Mutating a nanobody against LSm1

The target is U6 snRNA-associated Sm-like protein LSm1.

Target sequence: MSFSNASLCDEVDKKLIVVLRDGKKFIGVMRTFDQFANIILQDTVERIYVGNCYSDKYLGVFFIRGDNVVILGEIVCLEYESIG

Starting nanobody, numbered sequentially: EVQLVESGGGLVQPGGSLRLSCAASGVTFSDYAMGWFRQAPGKGREFVATHISLDGPDRTNYADSVKGRFTISRDNAGNSVYLQMNSLRAEDTAVYYCLFIRISDSSGYSAYQYWGQGTQVTVSS

Modelled complex:
């Protein structure tokens, strides 16, 4: 898949999960990106997993270098969906 | 300690122009993102523009709502970033905040973020 501007344009203003090469996971609303797939997220949390549980650490506005991104996916919030 | 001071806000008629300044102290221009967010009454902070300095050429990015009207720039002689706002509209009315993000060389993501106190921009006839 091309990590082109056209692909990232579809994800602007959407809540994303971003998985980095070091295994860290960030969830935030992508506000902008550049031609190198560097991204800026707003209302960002780091999701930290310990066993079968997780905690979120709020980070605010957060920058990520594009060359660290392994997975980028949209999260759709459903009002009644159980977390488990 | 990083300190950011915004200036240049004010009252302007639709179609007018303003230039915002953000003077940063305690910063090193090495692997950073600086930029502008704005907040209208009753709304969250909205992304406006960034100026990114990483390996390679400096880069700028803009929210779609301001593309072609706003220009972010940096003072090469000092630690200041500017936002030139042209063709202003009523919907541009907001408090404008300067943001500085230091990007960690080792992790490639944010290490610290700093906000200024904001400067009011009002676009009204």
């Amino acid at each position: 898949m091309s990590f082109s501007n056209a692909s990232l344009c579809d994800e602007v203003d959407k809540k994303l999960i971003v998985v980095l090469r070091d295994g860290k996971k960030f969830i935030g609303v992508m506000r902008t990106f550049d031609q190198f797939a560097n991204i800026i997220l707003q209302d960002t949390v780091e999701r930290i997993y310990v066993g079968n549980c997780y905690s979120d650490k709020y980070l605010g506005v957060f920058f990520i270098r594009g060359d660290n991104v392994v997975i980028l996916g949209e999260i759709v919030c459903l009002e009644y969906e159980s977390i488990g | 300690e990083v300190q950011l001071v915004e200036s240049g806000g004010g009252l302007v008629q639709p179609g007018g122009s303003l230039r915002l300044s953000c003077a940063a102290s305690g910063v090193t221009f090495s692997d950073y993102a600086m930029g502008w967010f704005r907040q209208a009454p009753g709304k969250g902070r909205e992304f406006v523009a960034t100026h990114i300095s990483l390996d390679g050429p400096d880069r700028t990015n803009y929210a779609d709502s301001v593309k072609g009207r706003f220009t972010i720039s940096r003072d090469n002689a000092g630690n200041s970033v500017y936002l030139q706002m042209n063709s202003l509209r009523a919907e541009d009315t907001a408090v404008y905040y300067c943001l500085f993000i230091r990007i960690s060389d080792s992790s490639g993501y944010s290490a610290y973020q700093y906000w200024g106190q904001g400067t009011q921009v009002t676009v009204s006839s």

Every structure and effect described here comes from computational prediction, and none has been measured.

The first variant combines Leu54Ile in the binder's CDR2 with Ile103Arg and Ser110Thr in CDR3. The starting design has no reliable pose, so the original contacts are unknown. Given these mutations, the model would expect diminished binding. The variant cannot be placed either, leaving the cause unclear.

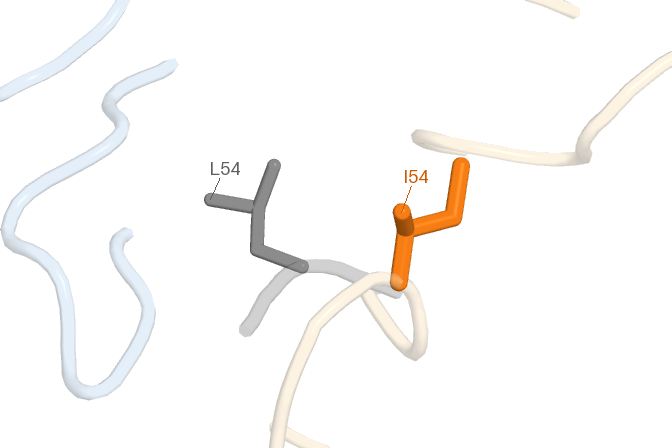
Leu54Ile, with the old binder laid onto the new pose, the old side chain gray and the new orange; target residues, otherwise blue, are too distant to draw. Each close-up shows one of several predicted models, with close polar atoms joined by dashes; the discussion ignores those that don't recur across predictions.

Next comes Ser110Ile alone, again with no known contacts to start from. Judged against the running best, still the starting design, it confers diminished predicted binding. There is no dependable pose to explain why.

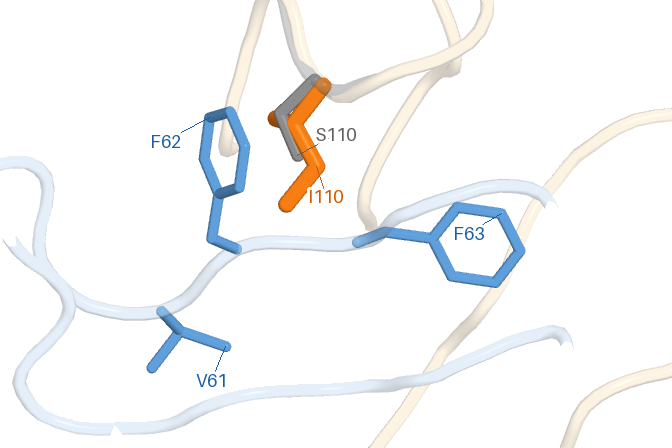
Ser110Ile beside target Val61, Phe62 and Phe63.

Ile52Phe replaces a CDR2 residue whose partners are likewise unknown. Relative to the running best, it seems to favor complex formation in the model, and it is kept. A credible pose appears, with Phe52 against target Asp34, Asn38, Ile40 and Phe63. The broad ring probably covers this partly hydrophobic patch better than isoleucine can.

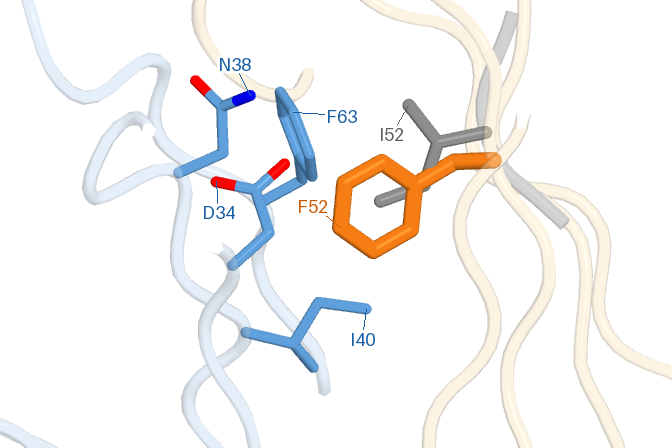
Ile52Phe with target Asp34, Asn38, Ile40 and Phe63.

Ser110Phe changes a serine that now touches target Phe62 and hydrogen bonds to the target Phe63 backbone through both its own backbone and its hydroxyl. For this variant, predicted binding strength shrinks sharply, and the pose becomes uncertain. Phenylalanine lacks the hydroxyl and may crowd the paired backbones.

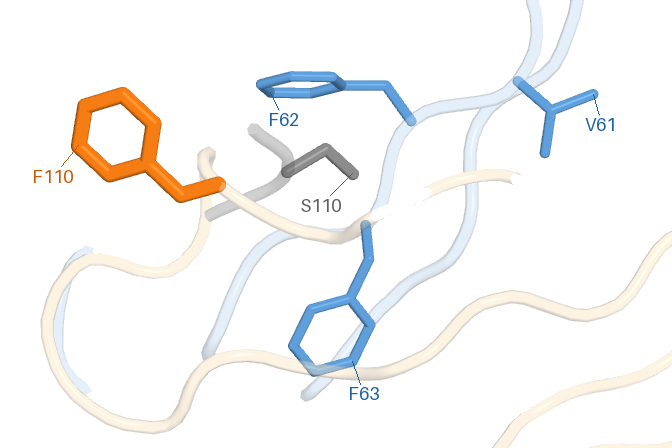
Ser110Phe beside target Val61, Phe62 and Phe63.

Phe52Asp, Asp55Ser and Ile103Thr come together. Binder Phe52 covers the patch around target Ile40, Ile103 rests on target Phe63, and Asp55 has no consistent partner. The change seems to hurt predicted binding badly, leaving no trustworthy pose. Swapping two hydrophobic groups for polar ones around target Phe63 is a plausible cause, though no mutation is isolated.

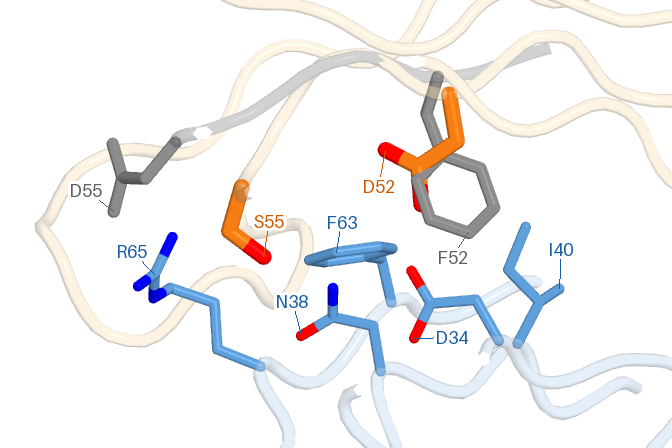
Phe52Asp and Asp55Ser laid onto the earlier pose, with target Asp34, Ile40, Phe63 and Arg65.

Ser107Met, Gly108Asp and Tyr109Arg alter a stretch of CDR3. The backbones of Ser107 and Gly108 hydrogen bond to target Asn68 and Arg65 respectively, while Tyr109 lies among target Leu20, Lys24, Phe26, Phe62 and Ile64. Introducing these mutations greatly decreases predicted affinity, and the binder is no longer placed reliably. Arginine may suit that largely nonpolar site poorly, and losing glycine may strain the loop.

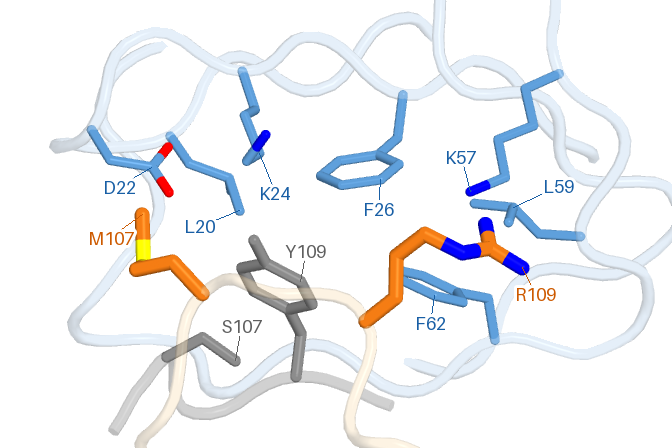
Tyr109Arg and Ser107Met laid onto the earlier pose, with target Leu20, Lys24, Phe26 and Phe62.

Asp55Tyr replaces a CDR2 residue with no persistent contact in the running best. Given this mutation, the model would expect much weaker binding, and it settles on no pose. The contacts do not explain this, although losing a negative charge near target Arg65 could matter.

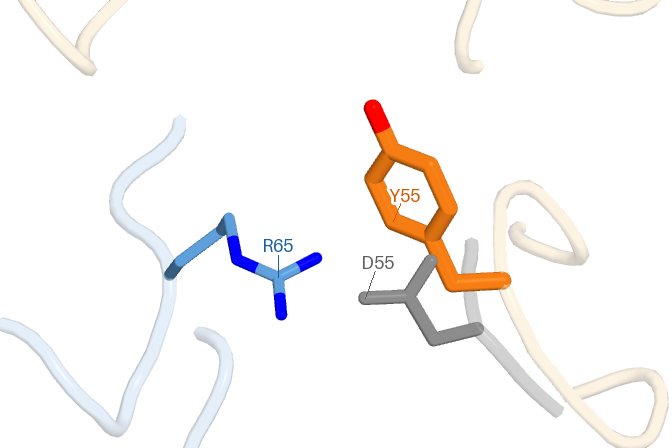
Asp55Tyr laid onto the earlier pose, near target Arg65.

Ile103Met changes a CDR3 side chain that leans on target Phe63. Judged against the running best, it confers greatly diminished predicted binding, with an unresolved pose. Both residues are hydrophobic, so isoleucine's stiffer, branched shape may be what counts.

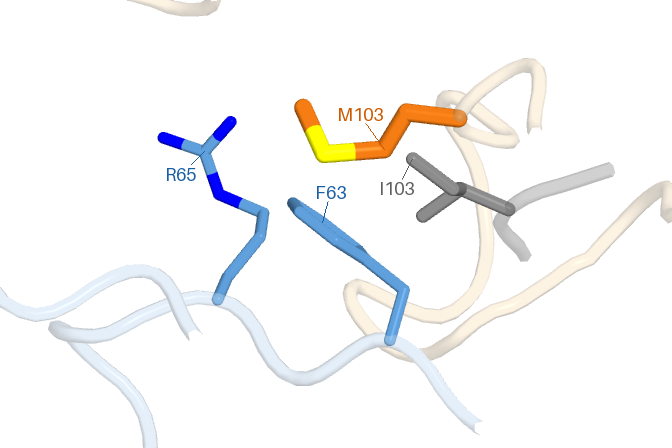
Ile103Met with target Phe63 and Arg65.

Tyr109Trp enlarges the ring lying among target Leu20, Lys24, Phe26, Phe62 and Ile64. Relative to the running best, it seems to strongly disfavor modelled complex formation. Confidence in the pose is lost, perhaps because the site cannot accommodate the larger indole.

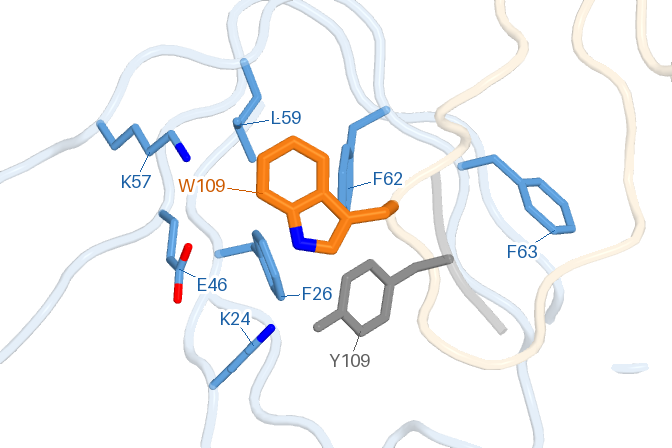
Tyr109Trp with target Lys24, Phe26, Leu59 and Phe62.

The next variant carries Pro57Gly, Ile101Leu and Tyr112Glu. Of the old residues, only Ile101 consistently touches the target, at Phe63. For this variant, predicted binding strength grows, and all three mutations carry forward. Leu101 meets target Val61, binder Ser110 gains packing against target Phe63, and Gly57 and Glu112 make no lasting contact. CDR3 may sit more comfortably on the target strand, but the credit cannot be assigned to one mutation.

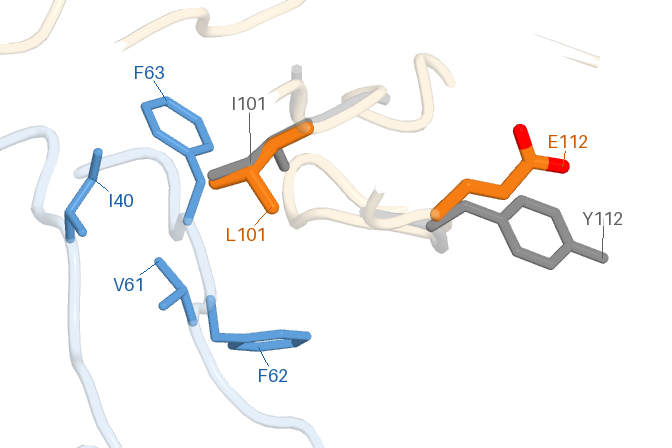
Ile101Leu and Tyr112Glu with target Ile40, Val61, Phe62 and Phe63.

Arg59Tyr replaces a CDR2 arginine lying against target Phe36. The change seems to hurt predicted binding. Tyrosine still reaches that ring, so the cost may come from removing a positive charge near target Asp34.

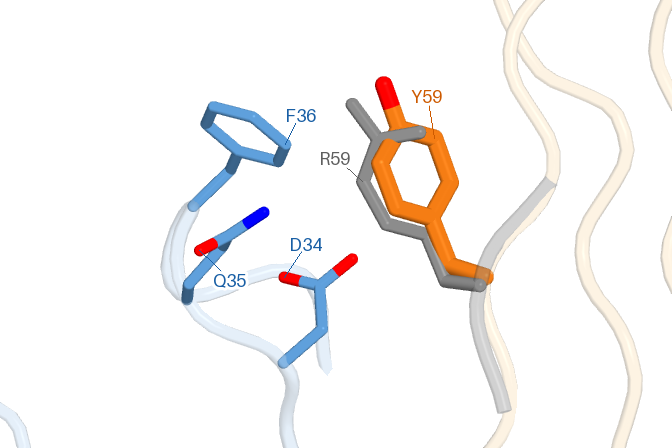
Arg59Tyr with target Asp34, Gln35 and Phe36.

Leu99Phe, Tyr109Arg and Ser110Leu follow. Binder Leu99 touches target Val61, Tyr109 fills the site around target Leu20, and Ser110 bonds to the target Phe63 backbone. Introducing the three greatly decreases computed affinity, and no convincing pose remains. The losses in earlier variants containing Arg109 or a bulky residue 110 make both suspects, while the role of Phe99 is unknown.

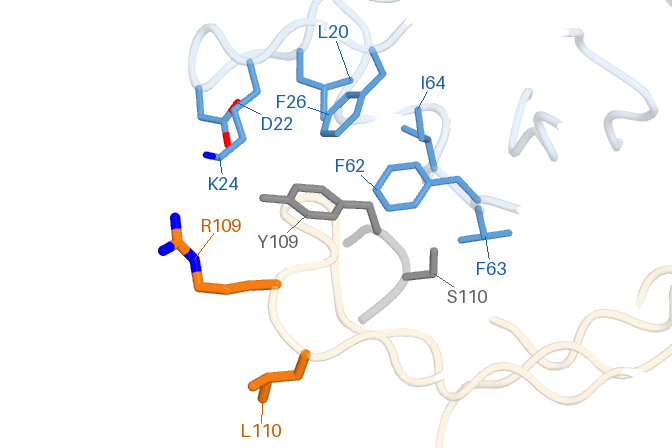
Tyr109Arg and Ser110Leu laid onto the earlier pose, with target Leu20, Phe62, Phe63 and Ile64.

Leu54Lys changes a CDR2 leucine that contacts target Phe63. Given this mutation, the model would expect greatly diminished binding. The lysine lies against target Arg65, where the like charges probably repel. Binder Tyr109 gains a hydrogen bond to target Asp22, but Phe52 loses its packing with target Asp34 and Ile40, as does Ser110 with target Phe63.

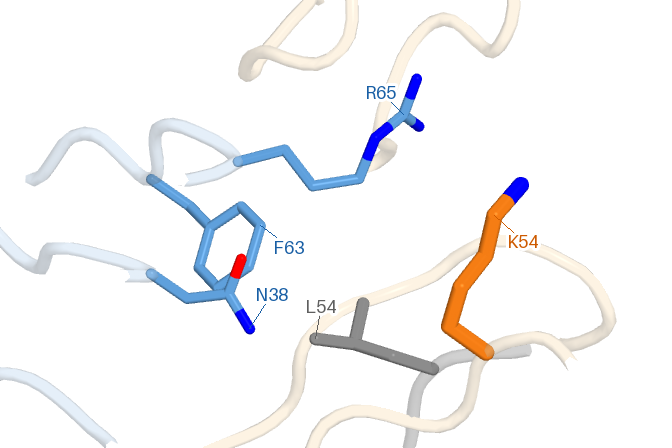
Leu54Lys with target Asn38, Phe63 and Arg65.

Phe52His, Ser107Gly and Tyr109Ile are tried together. Phe52 touches target Asp34, Ile40 and Phe63, the Ser107 backbone bonds to target Asn68, and Tyr109 occupies its mostly nonpolar site. Judged against the running best, the set confers diminished predicted binding. His52 hydrogen bonds to target Asp34 and Asn38 but leaves Ile40, Gly107 keeps the backbone bond, and Ile109 no longer reaches target Lys24. Binder Phe37 and Ser110 also lose packing, with target Gln42 and Phe63 respectively. The new polar bonds apparently do not repay the lost packing.

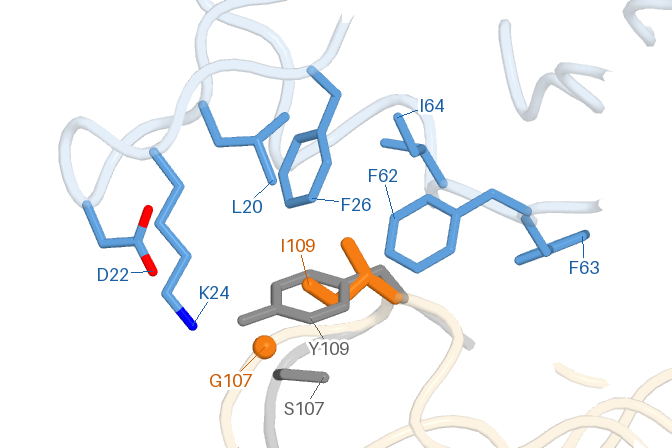
Tyr109Ile and Ser107Gly with target Leu20, Lys24, Phe26, Phe62 and Ile64.

Ser53Tyr alters a CDR2 residue with no regular target partner. Relative to the running best, it seems to favor complex formation in the model, and it is kept. Tyr53 has no regular partner either, and binder Ser110 loses its packing against target Phe63, so the contacts do not explain the gain.

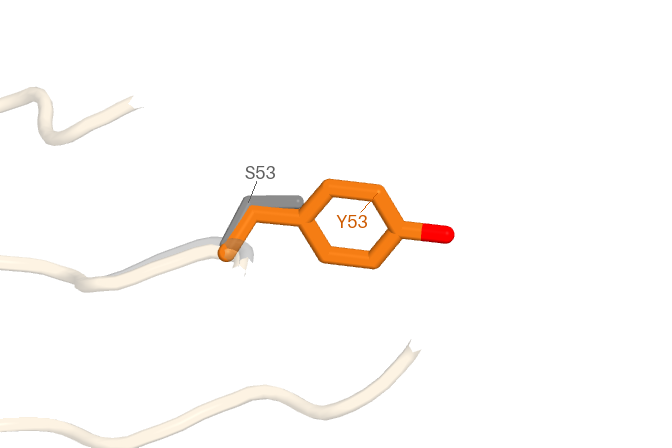
Ser53Tyr, with no target residue close enough to draw.

Ser107Val changes a residue that bonds to target Asn68 through its backbone. For this variant, predicted binding strength persists at about the same level, so the running best stands. Val107 retains the bond, which needs no particular side chain and may explain the tolerance. Binder Gly108 adds a backbone bond to the same asparagine, without evident benefit.

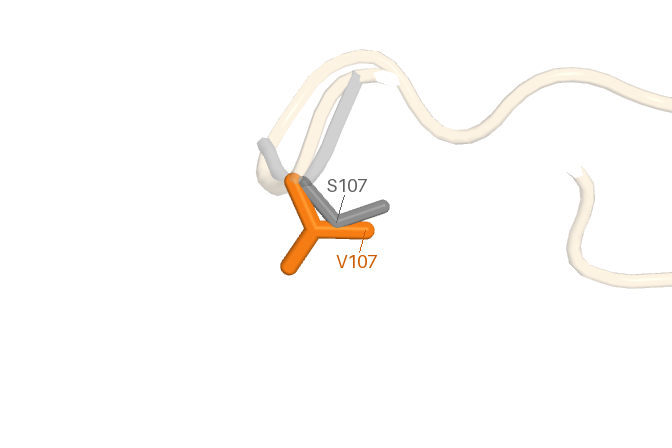
Ser107Val, with no target residue within drawing distance.

Asp55Asn replaces an aspartate that now forms a salt bridge with target Arg65. The change seems to hurt predicted binding. Asn55 holds no stable contact despite its similar size, which points to charge and fits the earlier losses with serine and tyrosine here.

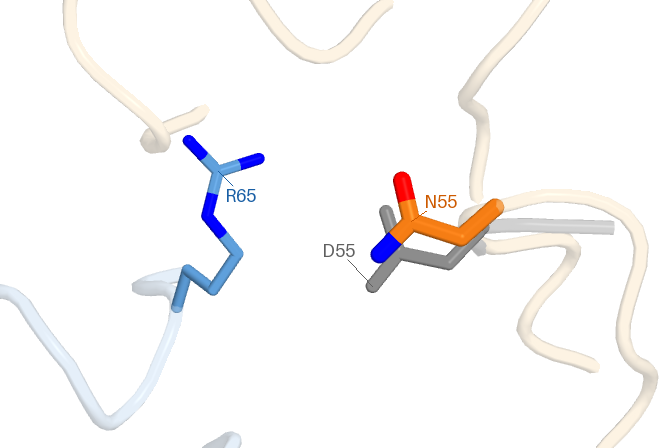
Asp55Asn near target Arg65.

Arg102Lys, Ser107Val and Ala111Ile all fall in CDR3, where only Ser107 of the three has a steady contact, its backbone bond to target Asn68. Introducing them increases predicted affinity, and all are kept. Val107 preserves that bond, Lys102 and Ile111 have no consistent partners, and binder Ser110 shifts its packing from target Phe62 to Phe63. Since Ser107Val alone is about neutral, the gain probably involves one or both of the others, perhaps through loop shape.

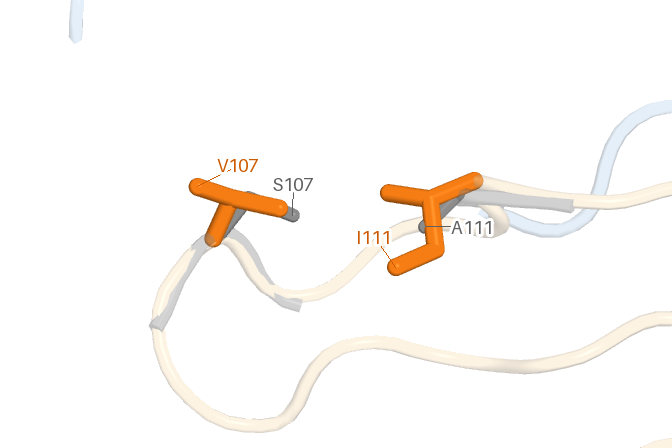
Ser107Val and Ala111Ile, with no target residue near enough to show.

That variant is the overall best, with a confidently modelled interface and far better predicted binding than the start. It carries Ile52Phe, Ser53Tyr, Pro57Gly, Ile101Leu, Arg102Lys, Ser107Val, Ala111Ile and Tyr112Glu.

Final sequence: EVQLVESGGGLVQPGGSLRLSCAASGVTFSDYAMGWFRQAPGKGREFVATHFYLDGGDRTNYADSVKGRFTISRDNAGNSVYLQMNSLRAEDTAVYYCLFLKISDSVGYSIEQYWGQGTQVTVSS

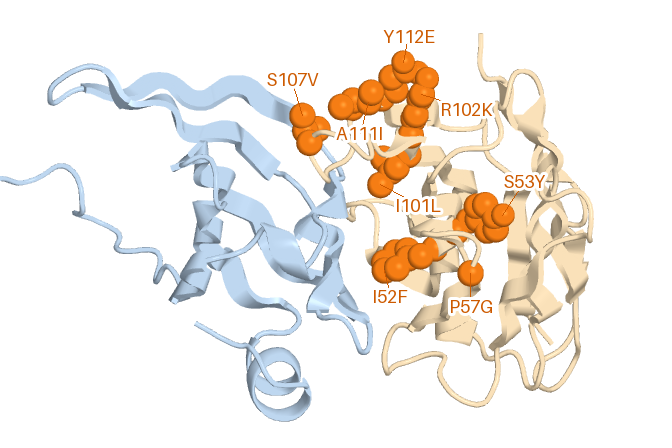
The whole final complex, with the target pale blue, the binder pale orange and side chains that differ from the start as orange spheres.

The predictions favor a binder that covers the target's hydrophobic stretch from Val61 to Ile64. Binder Phe52, Leu54 and Ile103 surround target Phe63, while binder Phe37, Leu99, Leu101 and Trp115 gather on target Val61. CDR3 pairs with the target backbone through the small Gly108 and Ser110, and sets Tyr109 against target Leu20, Lys24, Phe62 and Ile64. Complementary charges complete the interface, with binder Asp31 and Asp55 meeting target Arg65 and binder Arg59 meeting target Asp34.

On the binder, the predictions favor phenylalanine at 52, tyrosine at 109 and keeping the charges at 55 and 59. They disfavor bulk at 110, tryptophan at 109, methionine at 103 and a positive charge at 54. Variants with polar residues at 52 or arginine at 109 also fare worse, though always alongside other mutations. There appears to be more freedom at 107, which bonds through its backbone, and at loop positions beside the contacts, such as 53.